# Mutating an antibody Fv against a polymorphic toxin type 43 domain

The target was a polymorphic toxin type 43 domain-containing protein from Burkholderiaceae.

Target sequence: MKNYYPSGGGVEFVYDPTTSTFAVGAPKAGLFDGSPHQKLVQSIGAKDGNVVGGTFSRAPDGSIITTENSGHYGQNWTPQIEKQFQEWLSKRVGVTVNHQRWGSR

Starting Fv, numbered sequentially along each chain: VH: EVKLVESGGGLVQPGGSLRLACATSGFTFSDYRMSWVRQPPGKALEWLGFIRNKANGETTEYSASVKGRFTISRDNSQSSLYLQMNTLRAEDSATYYCARYDFSTDTFFEYWGQGTLVTVSA VL: DIVMTQSPSSLAVSAGEKVTMNCKSSQSDDWDIVIEFHLAWYQQKPGQSPKLLIYWADERASGVPDRFTGSGSGTDFALTISSVQAEDLAVYYCKQSLLPPTFGGGTKLEIK

This is the structural model for those sequences.
Amino acid sequence: MKNYYPSGGGVEFVYDPTTSTFAVGAPKAGLFDGSPHQKLVQSIGAKDGNVVGGTFSRAPDGSIITTENSGHYGQNWTPQIEKQFQEWLSKRVGVTVNHQRWGSR
Amino acid sequence: EVKLVESGGGLVQPGGSLRLACATSGFTFSDYRMSWVRQPPGKALEWLGFIRNKANGETTEYSASVKGRFTISRDNSQSSLYLQMNTLRAEDSATYYCARYDFSTDTFFEYWGQGTLVTVSA
Amino acid sequence: DIVMTQSPSSLAVSAGEKVTMNCKSSQSDDWDIVIEFHLAWYQQKPGQSPKLLIYWADERASGVPDRFTGSGSGTDFALTISSVQAEDLAVYYCKQSLLPPTFGGGTKLEIK
Repeated sequence: MKNYYPSGGGVEFVYDPTTSTFAVGAPKAGLFDGSPHQKLVQSIGAKDGNVVGGTFSRAPDGSIITTENSGHYGQNWTPQIEKQFQEWLSKRVGVTVNHQRWGSR
Repeated sequence: EVKLVESGGGLVQPGGSLRLACATSGFTFSDYRMSWVRQPPGKALEWLGFIRNKANGETTEYSASVKGRFTISRDNSQSSLYLQMNTLRAEDSATYYCARYDFSTDTFFEYWGQGTLVTVSA
Repeated sequence: DIVMTQSPSSLAVSAGEKVTMNCKSSQSDDWDIVIEFHLAWYQQKPGQSPKLLIYWADERASGVPDRFTGSGSGTDFALTISSVQAEDLAVYYCKQSLLPPTFGGGTKLEIK
């Protein structure tokens, strides 16, 4: 994970805060159905109502940048989930995580 | 003490059916995702499917190898997990394990039963 | 499905030696999901059911001795036993937990 630098402008991720289950990457059309975020949710066996989603990228200094940009899962973010996720991911990867709020929240 | 005990294994003819049970104790069964895993003699472990906990609707997912033939169910009042196996084939011969997922991530099998042997043979 | 390939299929070492065994996940041009948060190692001693050894690629489960170390990222993962003991005789399986979960073929460890 520490050496994971997705190409382009970033990739989708999903996080289930009830289980601390995380998936990030570029799922392909043939594996599961739906949007990239929906495919990631299916890959971890999670329920839509439990999950938050966004995009993942790396800054030039090596820190992680996350957003809440997900049509299906972006509205599920709360301040509590944001704090839990940021702390969980930064501890697991060992780098700073800069989470960017999206939309009206 | 967490305890998982499988039962119901035995010798069965090809095309037959068998129902396995996993009796559990030492934890609040309805809070946990549960899985069945099998291991043919001398071979690797194979995941068969899971059933979600009560809060997540007790829905199931299956491996392609058993989908349509096997059904996972649970009885939370009896703290028991079940595997209904239909249309059995010789390649279904294995030791069958029930496994409890970790509560915090629903990802890893923290506890396993001792297994029950199923032999499908003419 | 993600295929987990373990190597070697078997090995034998003397007690006190260091052992490293490997687990590689399949990856195609059509699939790029990070699996290290879904990667576990299970130990199965002869005649016993499997036991969780390592989760999240590098975290020891409760009660697992610190001679067992999980490592790796991307598609390449390893289990290292720093000083093998006689009780470590087992088959070791890696597993990824993205749906559908898949196990590797196992590495059999024997003690000379």

Nothing here was measured experimentally; all structures and binding effects are computational predictions.

## Step 1: VH N56D + VL E36V

VH N56, in CDR-H2, hydrogen-bonded to target K47 and N50, while VL E36, in CDR-L1, lay against target M1 and hydrogen-bonded to its backbone. Predicted binding by the double variant trailed far behind that of the starting design. No reliable pose emerged. Valine cannot make the glutamate's hydrogen bond, a plausible cost, though the two mutations were not separated.

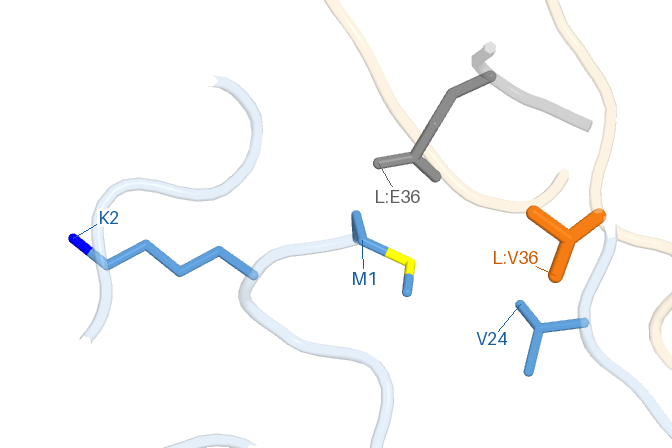
VL E36V, overlaid on the earlier pose near target M1, K2 and V24, with the old side chain gray, the new one orange and target residues blue. In every panel, a dashed line is a polar contact in that particular model; the discussion ignores those that don't recur across predictions.

## Step 2: VH F50D + N56E + VL D30L + V34K

VH F50 grazed target G45, and VH N56 held K47 and N50. VL D30 rested on target K28, while VL V34 packed against M1, Y4 and V24, pairing backbones with V24. Introducing these mutations was predicted to lower binding sharply. The complex could not be placed with confidence. Lysine seems ill suited to the valine's largely hydrophobic site, but any of the four could have contributed.

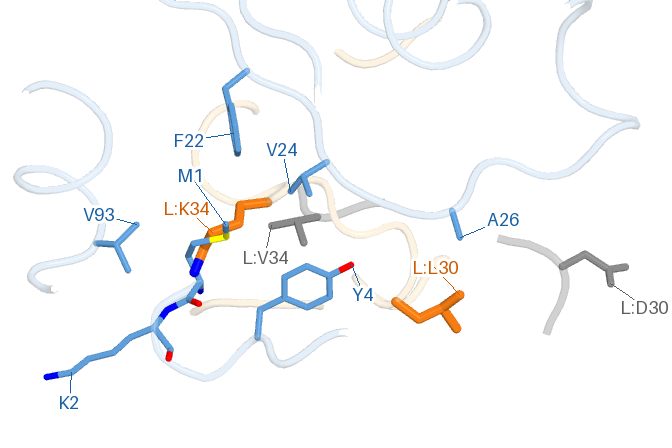
VL V34K and D30L, overlaid on the earlier pose, with target residues including M1, Y4, V24 and A26.

## Step 3: VH unchanged, VL D30Y

This mutation changed only the CDR-L1 aspartate resting on target K28. In the prediction, the binder underperformed the starting design. Its pose was uncertain, but losing a negative charge beside a lysine is a reasonable explanation.

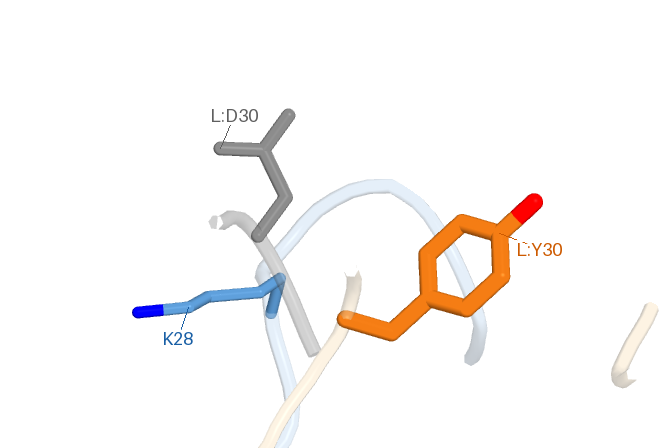
VL D30Y, overlaid on the earlier pose beside target K28.

## Step 4: VH F108R

VH F108, in CDR-H3, had no steady contact with the target. Computed binding by the F108R variant surpassed that of the starting design, making it the current lead. The arginine made no steady contact either, and VL W31 lost its packing on target P27, so the contacts did not explain the gain.

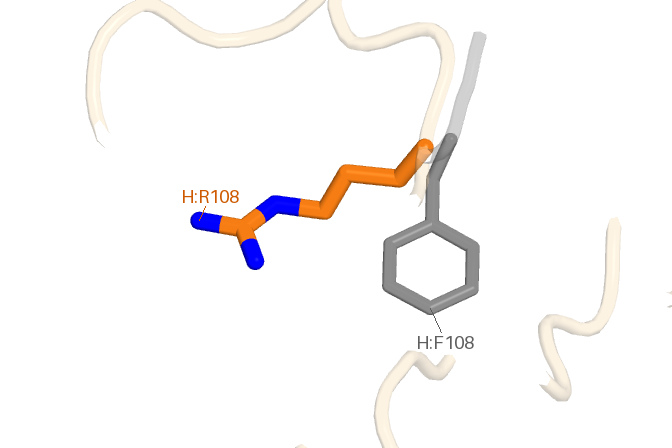
VH F108R, with no target residue near enough to draw.

## Step 5: VH N56D + T105Q + VL D30E + D32Y

In the current lead, VH N56 packed on target K47, and VH T105 brushed T19, S20 and T21. VL D30 now lay against target L31, and VL D32 shared a backbone hydrogen bond with A26. Introducing all four mutations was predicted to raise binding, and they were carried forward.

VH D56 stayed on target K47 and hydrogen-bonded to N50. VL Y32 kept the backbone bond and added packing on target Y4. VH Q105 and VL E30 touched the target only lightly, and VL W31 lost contact with target F32. An acid beside K47 and an aromatic ring against Y4 both make chemical sense, but neither was isolated. The presence of N56D here also cast more suspicion on VL E36V in step 1.

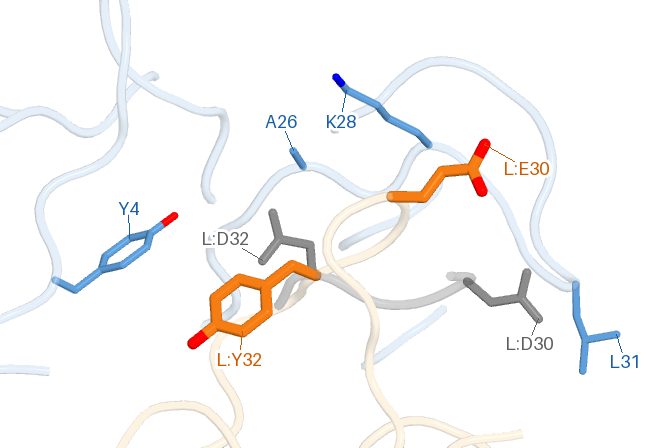
VL D32Y and D30E with target Y4, A26, K28 and L31.

## Step 6: VH K54E

VH K54 sat in CDR-H2 with no lasting target contact. The modelled binder performed like the current lead, and the mutation was not kept. Glutamate made no lasting contact either, probably why reversing the charge mattered so little.

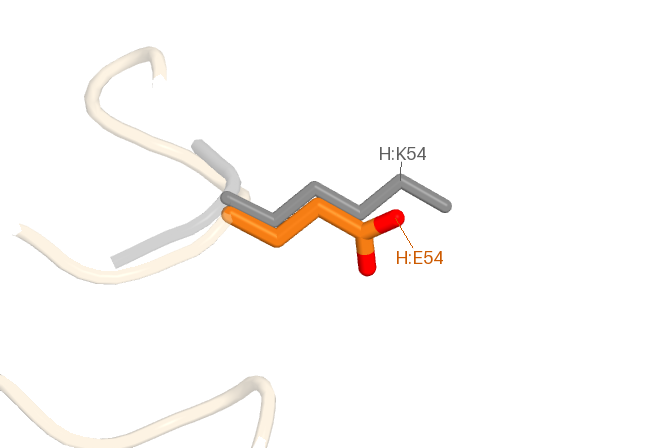
VH K54E, with no target residue in drawing range.

## Step 7: VH S104R + Q105R + VL I33F + L99R

VH S104 and Q105 skimmed the target's T18 to S20 stretch. VL I33 packed on target P27 and L40, and VL L99, in CDR-L3, packed on S43 and bonded to its backbone. Predicted binding by this variant fell far below that of the current lead. No dependable pose was found. Phenylalanine may have crowded the isoleucine's site, or three arginines may have been too much bulk and charge.

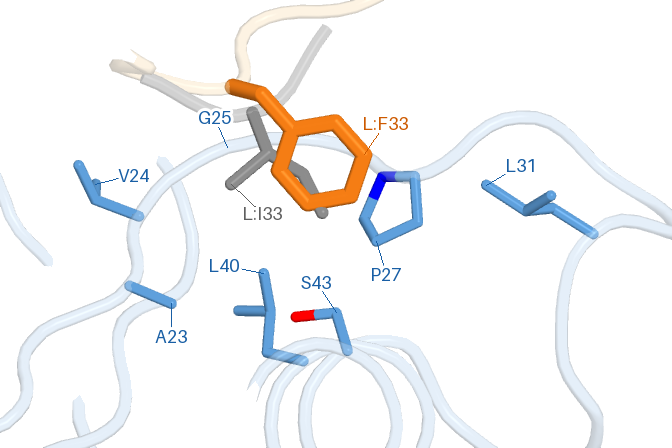
VL I33F with surrounding target residues, including V24, P27, L31 and L40.

## Step 8: VL E30R

VL E30 made only glancing contact with target K28. Introducing arginine was predicted to lower binding, so glutamate stayed. The new side chain merely brushed target A26. Together with D30Y, this suggested that an acid is preferred near K28, even without a stable salt bridge.

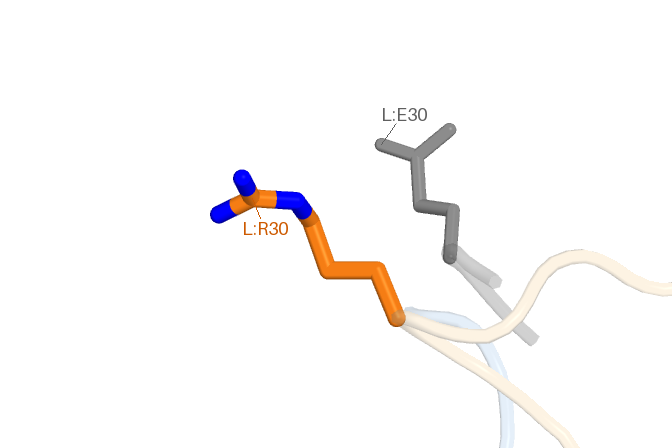
VL E30R, with no target residue close enough to show.

## Step 9: VH F50S + S104H + VL V34L + L99I

VH F50 grazed target G45, and VH S104 grazed T18 and T19. VL V34 packed on target M1, Y4 and V24, and VL L99 on S43. The resulting binder was computed to underperform the current lead.

Both VL replacements preserved their packing and backbone bonds, and I99 also reached target F32. VH H104 made only light contacts, while VH S50 made no steady ones. So little was lost that the contacts hardly explained the decline; removing the VH F50 ring might have disturbed the Fv itself.

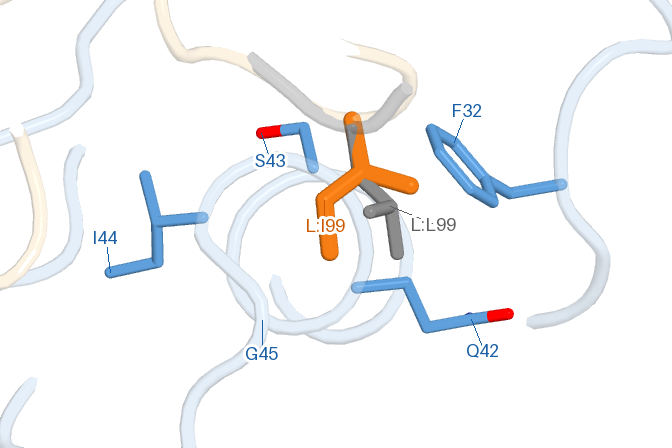
VL L99I with target F32 and Q42 through G45.

## Step 10: VH A55S

VH A55, in CDR-H2, made no persistent contact with the target. Predicted binding by the A55S variant resembled that of the current lead, which was retained. Serine also stayed clear, apparently leaving its hydroxyl without a target partner.

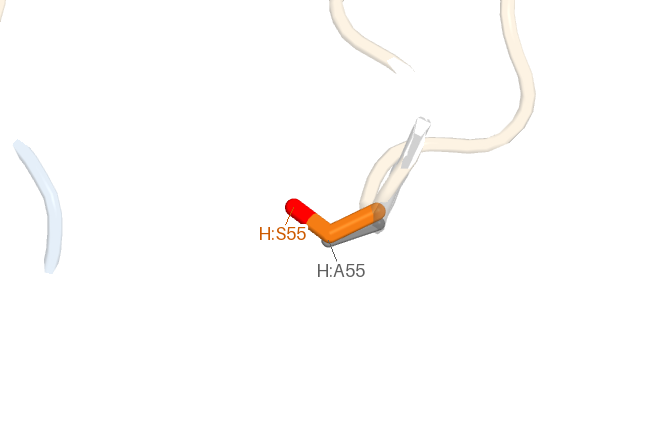
VH A55S, with no target residue near enough to appear.

## Step 11: VH F109R + VL W31F

VH F109, in CDR-H3, had no steady target contact, and VL W31 was now packed against target K28. Introducing the pair was predicted to raise binding, and the variant became the current lead.

VH R109 formed no steady contact, and VL F31 only brushed target P27 and K28. As with neighbouring VH F108R, an indirect effect on CDR-H3 shape was conceivable, but the contacts offered no explanation and neither mutation could be credited alone.

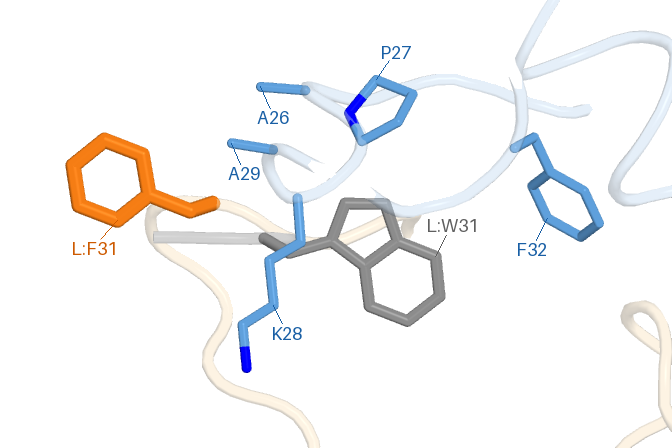
VL W31F beside target A26 through A29 and F32.

## Step 12: VH D56I + VL S97N

VH D56 packed on target K47 and hydrogen-bonded to N50, while VL S97, in CDR-L3, just reached S43. In the model, this binder underperformed the current lead.

VH I56 lost the hydrogen bond and scarcely met K47, and VL N97 had no steady contact. VH T59 gained packing on target K47 and VL Y32 on Y4, but VH R52 now lay close to K47's like charge. The aspartate may have been buffering those two positive groups, although S97N could share the cost.

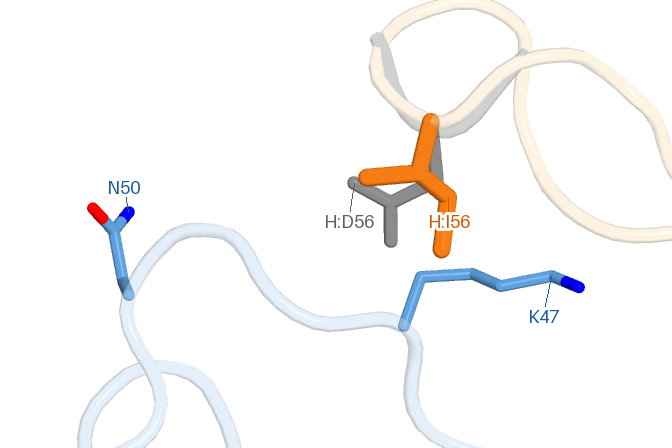
VH D56I with target K47 and N50.

## Step 13: VH F103Y + Q105T + D106N + VL D29L

In the current lead, VH F103 packed on target T19, VH Q105 packed on Q84, and VH D106 formed a salt bridge with K91. VL D29 had no steady contact. Computed binding by the variant lagged far behind that of the current lead. Its pose could not be established. Neutralizing D106 ruled out the salt bridge, a likely penalty, but two other CDR-H3 contact residues changed with it.

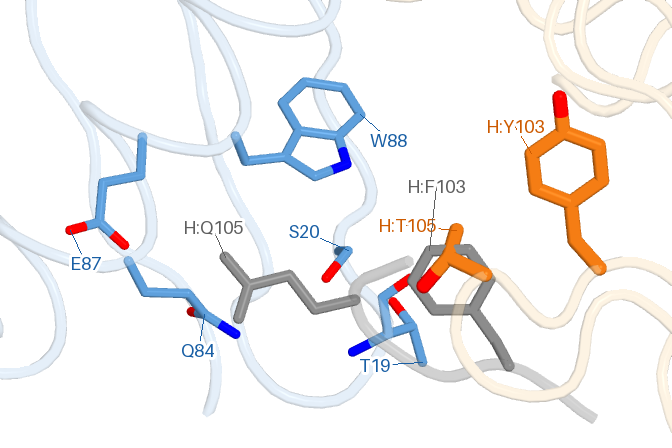
VH Q105T and F103Y, overlaid on the earlier pose near target T19, S20, Q84, E87 and W88.

## Step 14: VH D56N + S104D

VH D56 engaged target K47 and N50, and VH S104 lightly touched S20. Introducing these mutations was predicted to lower binding greatly.

VH N56 kept both contacts, though without the charge, while VH D104 made no steady contact. VH F103 lost its packing on target T19, and VL F37 its packing on V93. Since asparagine had served at position 56 in earlier leads, I suspect S104D unsettled CDR-H3, but it was not tested alone.

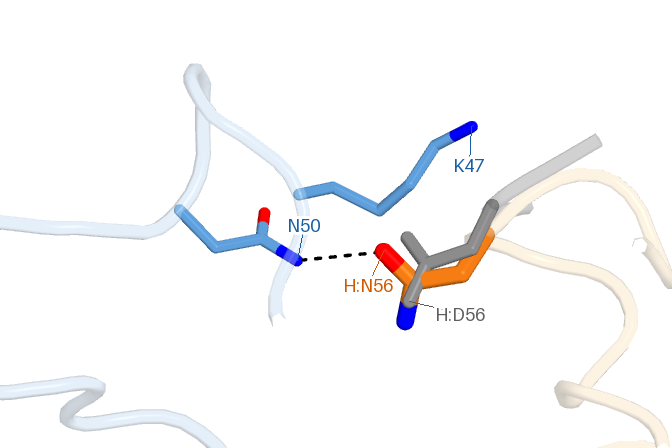
VH D56N with target K47 and N50.

## Step 15: VH D56E

This mutation lengthened the acid contacting target K47 and N50 by one methylene. The binder was predicted to underperform the current lead. Glutamate lost both contacts and approached the like-charged target D16, while VH R52 lost its packing on K47. Charge alone was apparently insufficient; side-chain length mattered too.

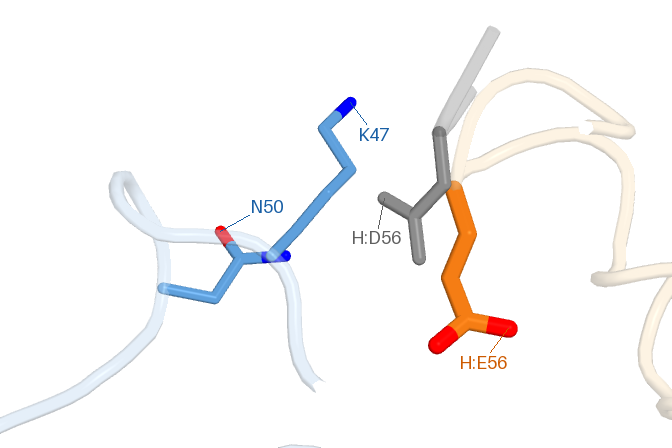
VH D56E with target K47 and N50.

## Step 16: VL H38L

VL H38, in CDR-L1, hydrogen-bonded to the backbone of target F22. Modelled binding by the H38L variant was similar to that of the current lead, and histidine was retained. Leucine only grazed target T21 and F22, and VL F37 lost its packing on F22. However, VH Q105 gained a hydrogen bond to target S20 and VL Y32 packed on Y4, perhaps offsetting the losses.

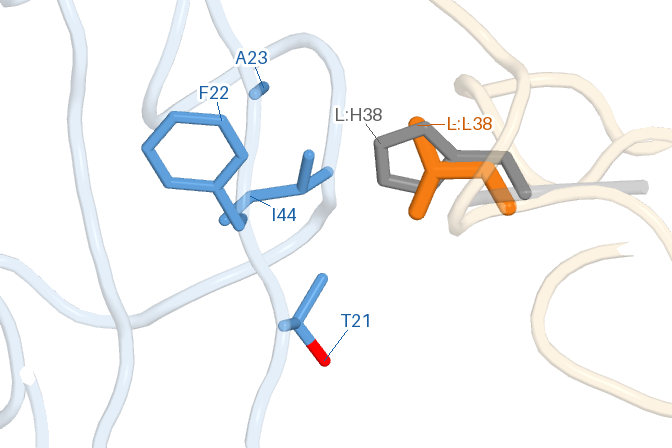
VL H38L with target T21, F22, A23 and I44.

## The final design

The best design overall came from step 11, carrying VH N56D + T105Q + F108R + F109R and VL D30E + W31F + D32Y. Its interface was confidently modelled, and its predicted binding far exceeded that of the start.

Final sequences: VH: EVKLVESGGGLVQPGGSLRLACATSGFTFSDYRMSWVRQPPGKALEWLGFIRNKADGETTEYSASVKGRFTISRDNSQSSLYLQMNTLRAEDSATYYCARYDFSQDTRREYWGQGTLVTVSA VL: DIVMTQSPSSLAVSAGEKVTMNCKSSQSDEFYIVIEFHLAWYQQKPGQSPKLLIYWADERASGVPDRFTGSGSGTDFALTISSVQAEDLAVYYCKQSLLPPTFGGGTKLEIK

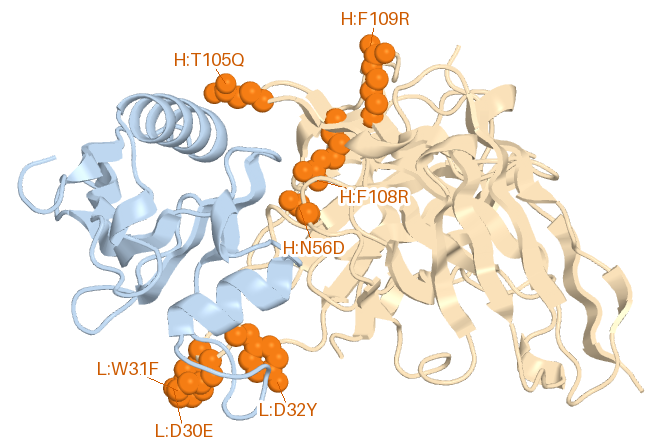
The final complex, with the target pale blue, the binder pale orange and side chains that differ from the start as orange spheres.

## What this target wants from a binder

The predictions favored a largely hydrophobic CDR-L1 core: VL I33 against target P27 and L40, VL V34 against Y4 and V24, and aromatic VL F37 against M1, F22, W88, R92 and V93. VL W56 added packing on target W88 and R92, and VL L98 and L99 covered S43. Backbone hydrogen bonds joined VL 32, 34 and 99 to target A26, V24 and S43. Polar side chains also reached the target's backbone: VL E36 at M1, VH R33 and R52 at G45, and the replaceable VL H38 at F22.

Around that core, the models favored acids near the target's basic residues: a short aspartate at VH 56 by K47, VH D106 with K91, VL E59 with R92, and an acid at VL 30 near K28. VH F103 and Q105 packed on target T19 and Q84. Outside the direct contacts, arginine was favored at VH 108 and, alongside VL W31F, at VH 109, while the changes at VH 54 and 55 made little difference.

The clearest things to avoid, by these predictions, were tyrosine or arginine at VL 30 and glutamate at VH 56. Combinations that put charge or extra bulk into the hydrophobic contacts, removed VL E36 or VH D106, or replaced VH S104 also fared poorly, although individual blame remained uncertain.